Engineer: The target is a thioredoxin from Bacteroidota: MTQVTDSNYKEILSANAVCMFDFSATWCGPCKKLAPIVEEVAKEYEGRAFVGKVDVDDSPEFTDLVGVRNVPTVVFYKNGELQADRLIGASDKSALTAKLNALL

The starting design is a 78-residue minibinder: QRYRYEFRLGPDDYIYILKNGEPTFEGDAAAILKDDKKFAELMERVRVEILADDEGIEEDPDEFQQRLWRIFRRLRRQ

Co-folded model of the target and the binder:
Amino acid sequence: MTQVTDSNYKEILSANAVCMFDFSATWCGPCKKLAPIVEEVAKEYEGRAFVGKVDVDDSPEFTDLVGVRNVPTVVFYKNGELQADRLIGASDKSALTAKLNALL
Amino acid sequence: QRYRYEFRLGPDDYIYILKNGEPTFEGDAAAILKDDKKFAELMERVRVEILADDEGIEEDPDEFQQRLWRIFRRLRRQ
């Protein structure tokens, strides 16, 4: 799964109409549980949506721009615009795919 | 009786994490703020301390870690 960083997020947003970003941290237990689910979604939506992971400690600029205050937080972009709906805390795969399908 | 974990910032950016008023961790905030590995180690140590509490009333380690992370982000911007 692609690492999204302060140095590449703008290019990713410009290249992909629909994006899902999993904001996480290495010290975060619930983040570790969510990660394999996000990887399943990434594989399932390959070619239709960009799915990537942001480390909030490594990429503070993008984290601050999005306004992430808790990890894990999953956010969505459509045509370069941050979507108001986000998933905070533990989520299952159906919650992630429902949000993506609504944007496709 | 509850156990209560607190975070305090002392003079010269020295930090304390307290369990019922007694220090369980102390250190130089500047060193921790400059090194993500040291920050991750602090977060994991705090999680272990909360989980080892044997009194039956525990802080939620995920919520305490979120609070610490938000505080450190604010300090990092100063």

Where do they meet?

Analyst: The site spans the target's T26 to P30, V56 to D58, P60, T63, D64 and V68 to V71, mostly in loops. The binder faces it with helices 2 and 3. Every structure here is computed rather than measured, as is every verdict on whether binding rises, falls or holds.

Engineer: Take D36K/Q66N. In helix 2, the binder's D36 lies against target D57. In helix 3, Q66 touches target N70 and hydrogen-bonds to the backbone of V71, which it also rests against.

Analyst: This candidate is a better predicted binder and becomes the parent sequence. K36 forms salt bridges with target D55 and D58, while the shorter N66 keeps the backbone bond. Replacing an acid with a base beside an acidic loop plausibly helps, though neither substitution is tested alone.

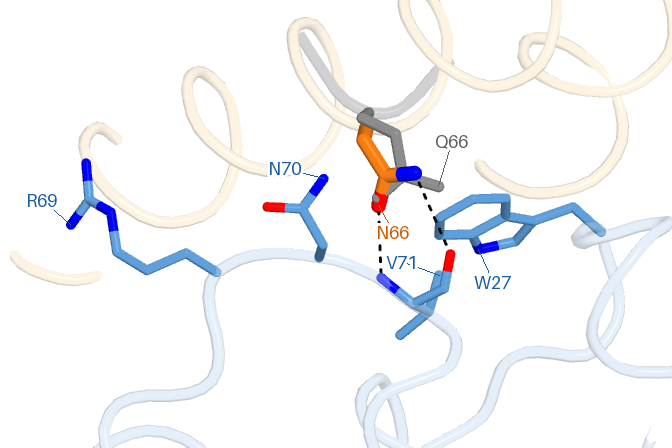
Q66N near target N70 and V71, with the old side chain gray, the new one orange and target residues blue. These views use one predicted model apiece and draw its polar contacts as dashes; a bond that most other predictions lack is treated as absent in the text.

Engineer: What about K36E/E44D/D62P/R73W? Besides K36's salt bridges, binder E44 grazes target W27, D62 rests on P30, and R73 pairs with D64 and bonds to the V68 backbone.

Analyst: Predicted binding is far weaker, with no reliable binding mode to inspect. E36 would put an acid back among the target's aspartates, and proline could disturb helix 3, but the blame can't be divided.

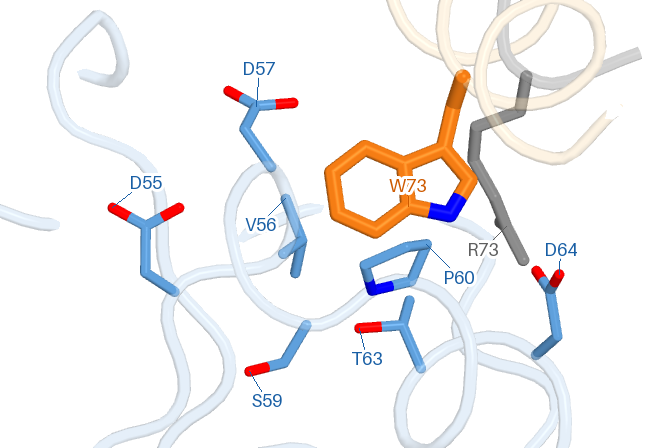
R73W overlaid on the parent's pose, near target P60, T63 and D64.

Engineer: And N66Y/R70K? Binder N66 bonds to the target's V71 backbone. Binder R70, in helix 3, lies along target R69 despite their like charges, bonding to its backbone and to N70.

Analyst: The pair is expected to reduce affinity sharply, and the complex can't be modelled with confidence. Tyrosine may be too bulky here, and lysine lacks arginine's branched array of hydrogen-bond donors.

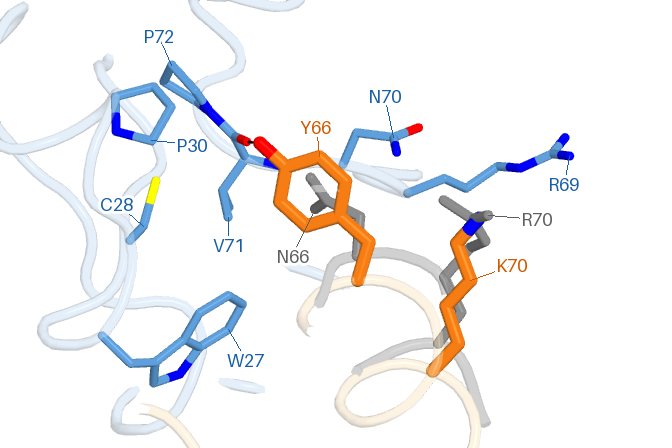
N66Y and R70K beside target R69, N70 and V71.

Engineer: Consider A40Q/D54G/R73Q/R74E. Binder A40, in helix 2, only brushes target T26 and W27, while R73 holds D64 and the V68 backbone. Loop residue D54 and helix 3's R74 have no lasting target contact.

Analyst: Predicted binding is stronger, and all four carry forward. Q40 hydrogen-bonds to target D57, E74 forms a salt bridge with target R69, and Q73 keeps the backbone bond while giving up D64. G54 stays clear of the target. Binder W69 gains contact with V71 but loses its bond to D57, and K36 loses its bridge to D55. The new polar pairings may outweigh those losses.

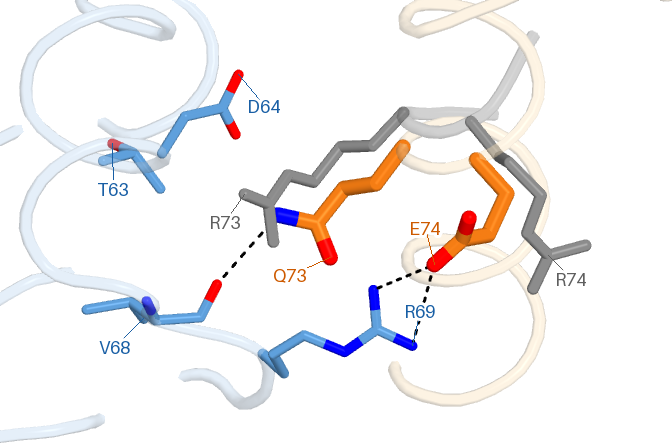
R73Q and R74E with target D64, V68 and R69.

Engineer: How does Q65E/R70K fare? Binder Q65, in helix 3, rests on target W27 and bonds to its backbone, while R70 bonds to the backbone of target R69.

Analyst: It is a much poorer predicted binder, with no dependable placement. Glutamate has glutamine's shape but can't donate a hydrogen bond, which could matter at W27. R70K is also a suspect.

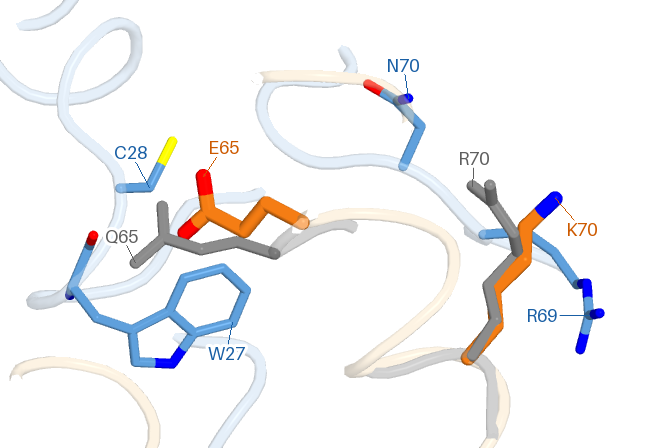
Q65E and R70K overlaid on the parent's pose, near target W27, R69 and N70.

Engineer: Then W69F/R70K? The binder's W69, in helix 3, spreads across target W27, V56, T63 and V68 through V71. Its neighbor R70 holds the target's R69 backbone.

Analyst: Predicted affinity falls. F69 keeps that packing except at T63. K70 still touches target R69 but loses the backbone bond, and binder Q73 loses its bond to V68. Either the smaller ring or the missing bonds could be responsible.

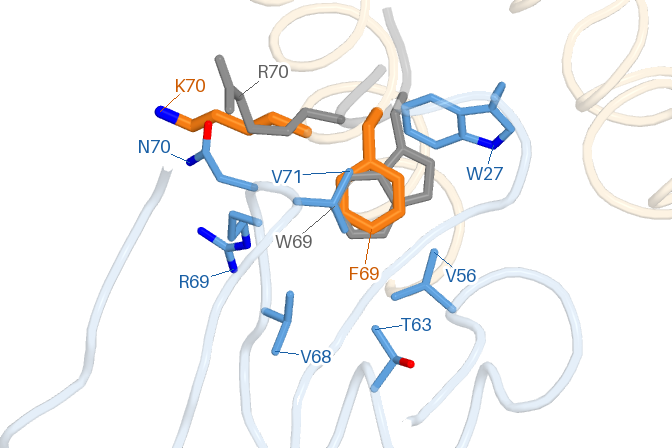
W69F and R70K among target W27, V56, V68 and R69.

Engineer: What of F7I/W69F? Binder F7 sits in strand 1 without steady target contact, and W69 covers the same broad patch.

Analyst: This combination is expected to enhance affinity, and it becomes the parent sequence. F69 packs against just W27, V56 and R69 of the target, and I7 remains off the interface, so the contacts don't explain the gain. The comparison suggests R70K hurt the previous candidate, although I7 could be helping indirectly.

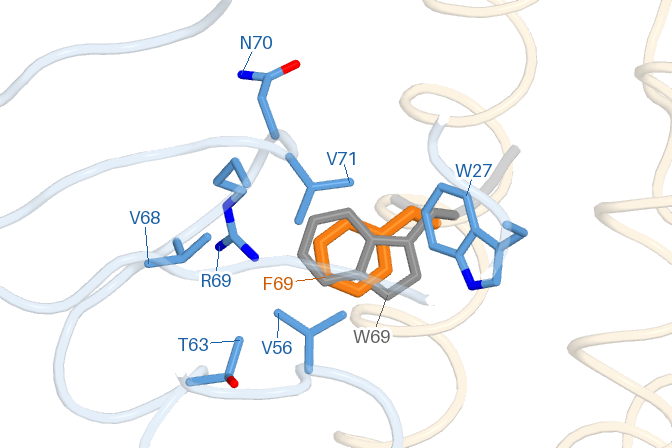
W69F facing target W27, V56 and R69.

Engineer: Take K38L/R77K. Binder K38, in helix 2, makes no regular target contact. R77, in helix 3, sits near the like-charged target R69.

Analyst: Predicted binding is essentially unchanged, so the parent sequence stays. L38 doesn't engage the target, and K77 leaves a positive charge in the same neighborhood, so the interface probably sees little difference.

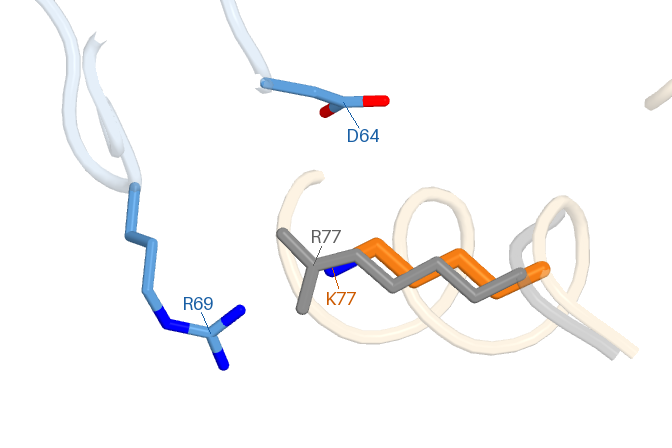
R77K with target D64 and R69.

Engineer: And Q65M/R70Q? Binder Q65 bonds to the target's W27 backbone, and R70 to the R69 backbone and N70.

Analyst: The result is a far poorer predicted binder. Q70 reproduces arginine's hydrogen bonds. M65 touches W27 but can't make the backbone bond, and binder F39 loses contact with W27 as R47 gains it. That points tentatively to position 65, though arginine may offer something glutamine doesn't.

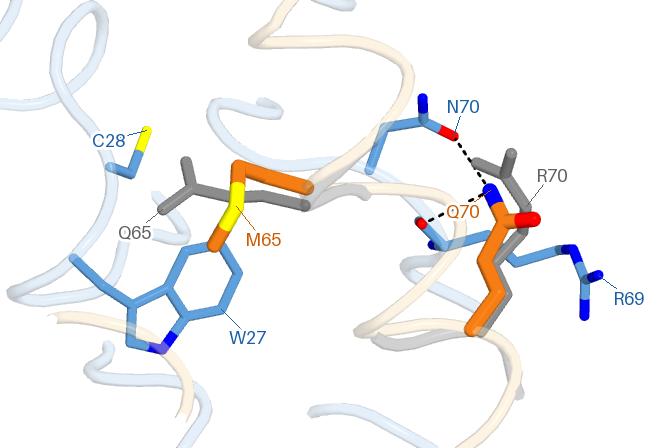
Q65M and R70Q near target W27, R69 and N70.

Engineer: How about N66A/R77Q? Binder N66 touches target N70 and bonds to the V71 backbone, while R77 is close to target R69.

Analyst: A large drop in affinity is predicted. A66 hardly reaches the target and loses the bond, while Q77 only skims D64. Binder R70 also loses its backbone bond, though F69 picks up target N70 and V71. The amide at 66 may help hold helix 3 against this loop.

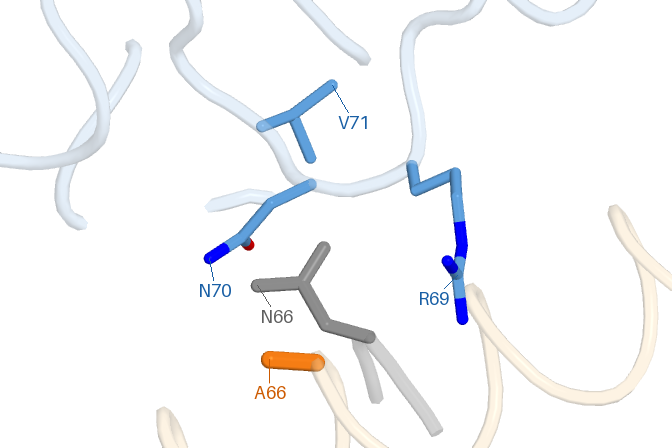
N66A beside target R69, N70 and V71.

Engineer: Consider M43Y/R47Y/Q65F/F69Y. In helix 2, binder M43 rests on target W27, and R47 grazes W27, G29 and P30. Q65 and F69 both contact W27 too.

Analyst: Predicted binding is much weaker, and no trustworthy arrangement emerges. So many aromatic rings may crowd W27, and phenylalanine can't supply Q65's hydrogen bond.

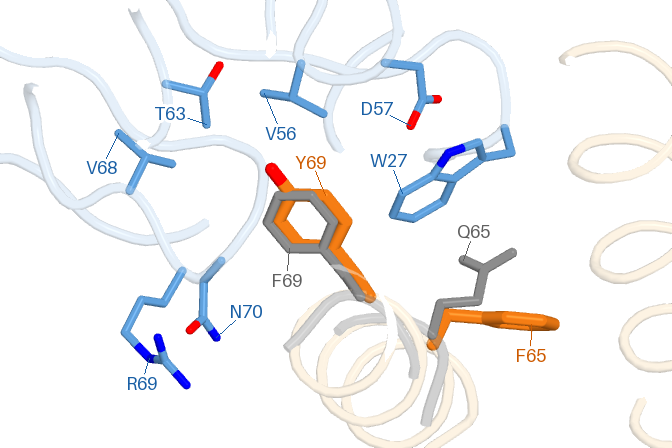
Q65F and F69Y around target W27, V56 and R69.

Engineer: What happens with N66Q/F69V/R76M/R77E? Binder N66 holds the target's V71 backbone, and F69 covers W27, V56 and R69. In helix 3, R76 brushes target P60 and R77 lies near R69.

Analyst: These are expected to reduce affinity greatly, and the binding mode is uncertain. Glutamine at 66 made the backbone bond in the starting design, so valine is a likelier cause: it is small for this patch and favors helices less. That remains an inference.

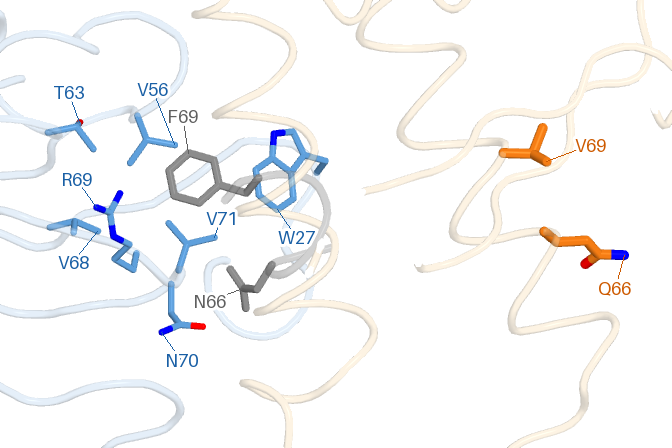
N66Q and F69V overlaid on the parent's pose, near target W27, V56 and V71.

Engineer: And F69W/R70V? Binder F69 sits on target W27, V56 and R69, and R70 bonds to the R69 backbone and N70.

Analyst: That is a poorer predicted binder. W69 regains its broad footprint, binder N66 bonds to the target's R69 backbone, and R76 pairs with D64. But V70 makes neither of arginine's bonds, and Q73 loses its bond to V68. Extra packing apparently doesn't make up for these losses.

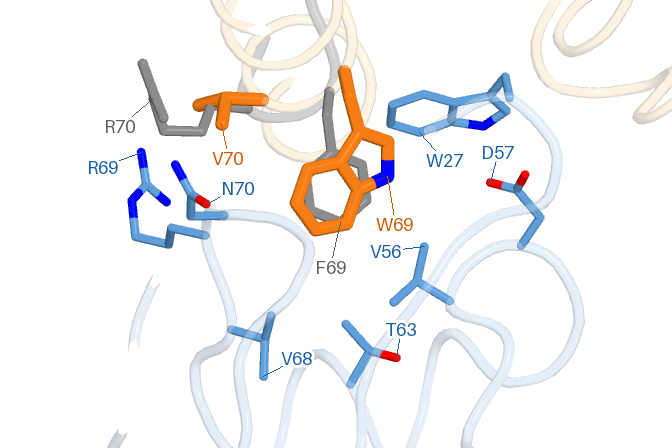
F69W and R70V with target W27, V56, R69 and N70.

Engineer: Take Q65L/F69L. Both binder residues touch target W27, with Q65 bonding to its backbone and F69 extending to V56 and R69.

Analyst: Predicted binding weakens. Each leucine contacts only W27, binder F39 loses its contact there, and R47 comes near the like-charged target K32. Greasy side chains alone seem unable to replace the amide and the ring.

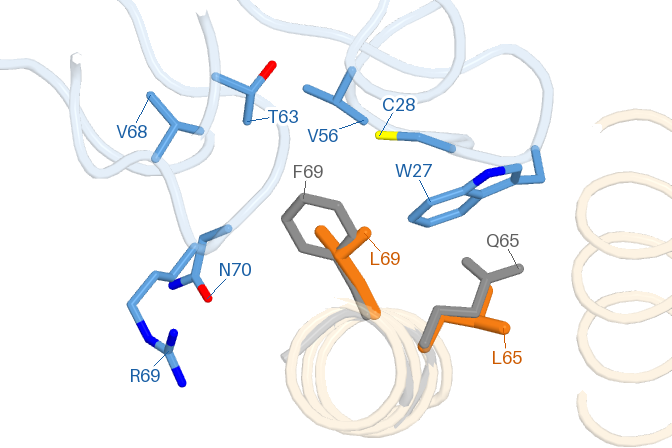
Q65L and F69L near target W27 and V56.

Engineer: What about R47H/Q65N? Binder R47 lightly touches target W27, G29 and P30, and Q65 has its W27 backbone bond.

Analyst: Expected affinity is far lower, with no convincing placement on the target. Asparagine keeps the amide but may be too short to reach, and a contribution from H47 can't be excluded.

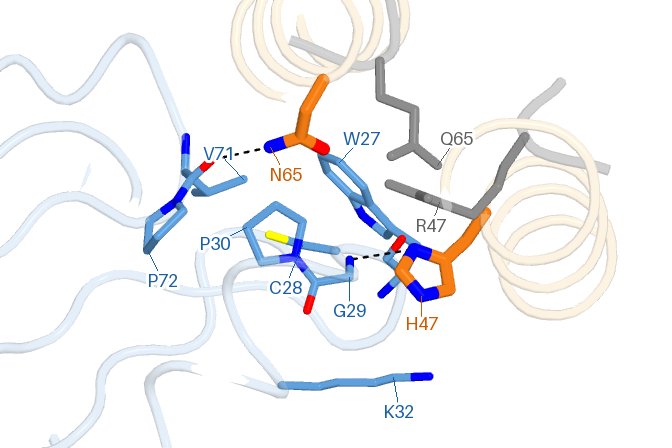
R47H and Q65N around target W27, G29 and P30.

Engineer: And Q40N/D62E/N66S/Q73N? Binder Q40 touches target W27 and bonds to D57, D62 rests on P30, and N66 and Q73 bond to the V71 and V68 backbones.

Analyst: It is a much poorer predicted binder, and its position on the target is unresolved. The substitutions look conservative, but three shorten hydrogen-bonding side chains, which may leave their partners out of reach.

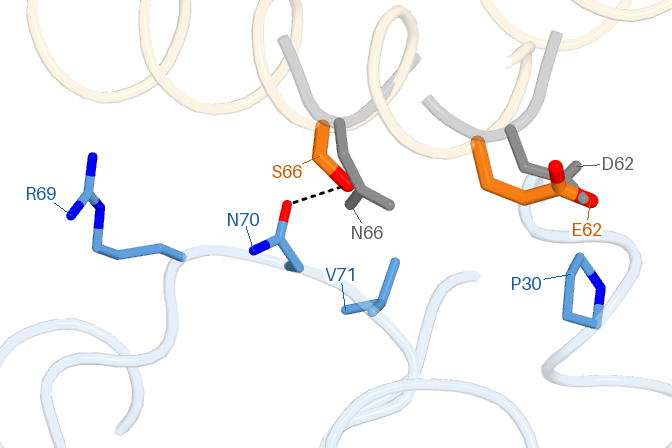
D62E and N66S near target P30, N70 and V71.

Engineer: Which design comes out best overall?

Analyst: The one carrying F7I/D36K/A40Q/D54G/Q66N/W69F/R73Q/R74E. It is a far better predicted binder than the start, with a confidently modelled interface: QRYRYEIRLGPDDYIYILKNGEPTFEGDAAAILKDKKKFQELMERVRVEILADGEGIEEDPDEFQNRLFRIFQELRRQ

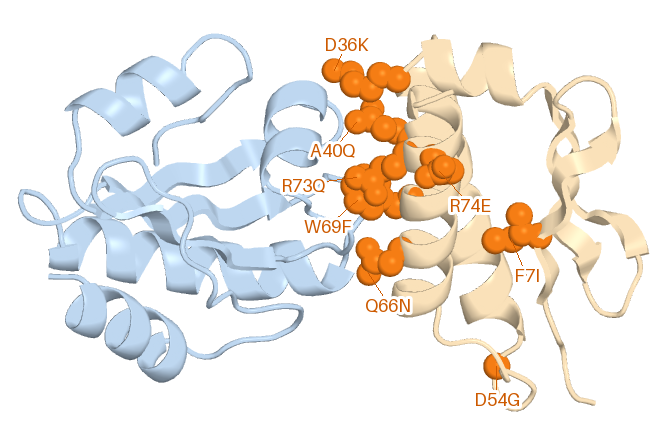
The final complex, with the target pale blue, the binder pale orange and side chains that differ from the start as orange spheres.

Engineer: So what does this target want from a binder?

Analyst: The predictions favor surrounding target W27 with binder F39, Q40, M43, E44, Q65 and F69. Position 69 suits an aromatic ring that also reaches target V56 and R69, with phenylalanine in the best design and tryptophan workable. Beside the target's acidic D57 and D58, they favor lysine at 36 and glutamine at 40.

They also favor side chains that hydrogen-bond to the target's exposed backbone: binder Q65 to W27, N66 to V71, R70 to R69 and Q73 to V68. Every candidate replacing Q65 or R70 is a poorer predicted binder, even with similar residues. Since substitutions always come in groups, individual roles are inferred. The pattern argues against removing or shortening those bonding side chains, putting an acid at 36, using a small aliphatic residue at 69, or crowding W27 with extra rings.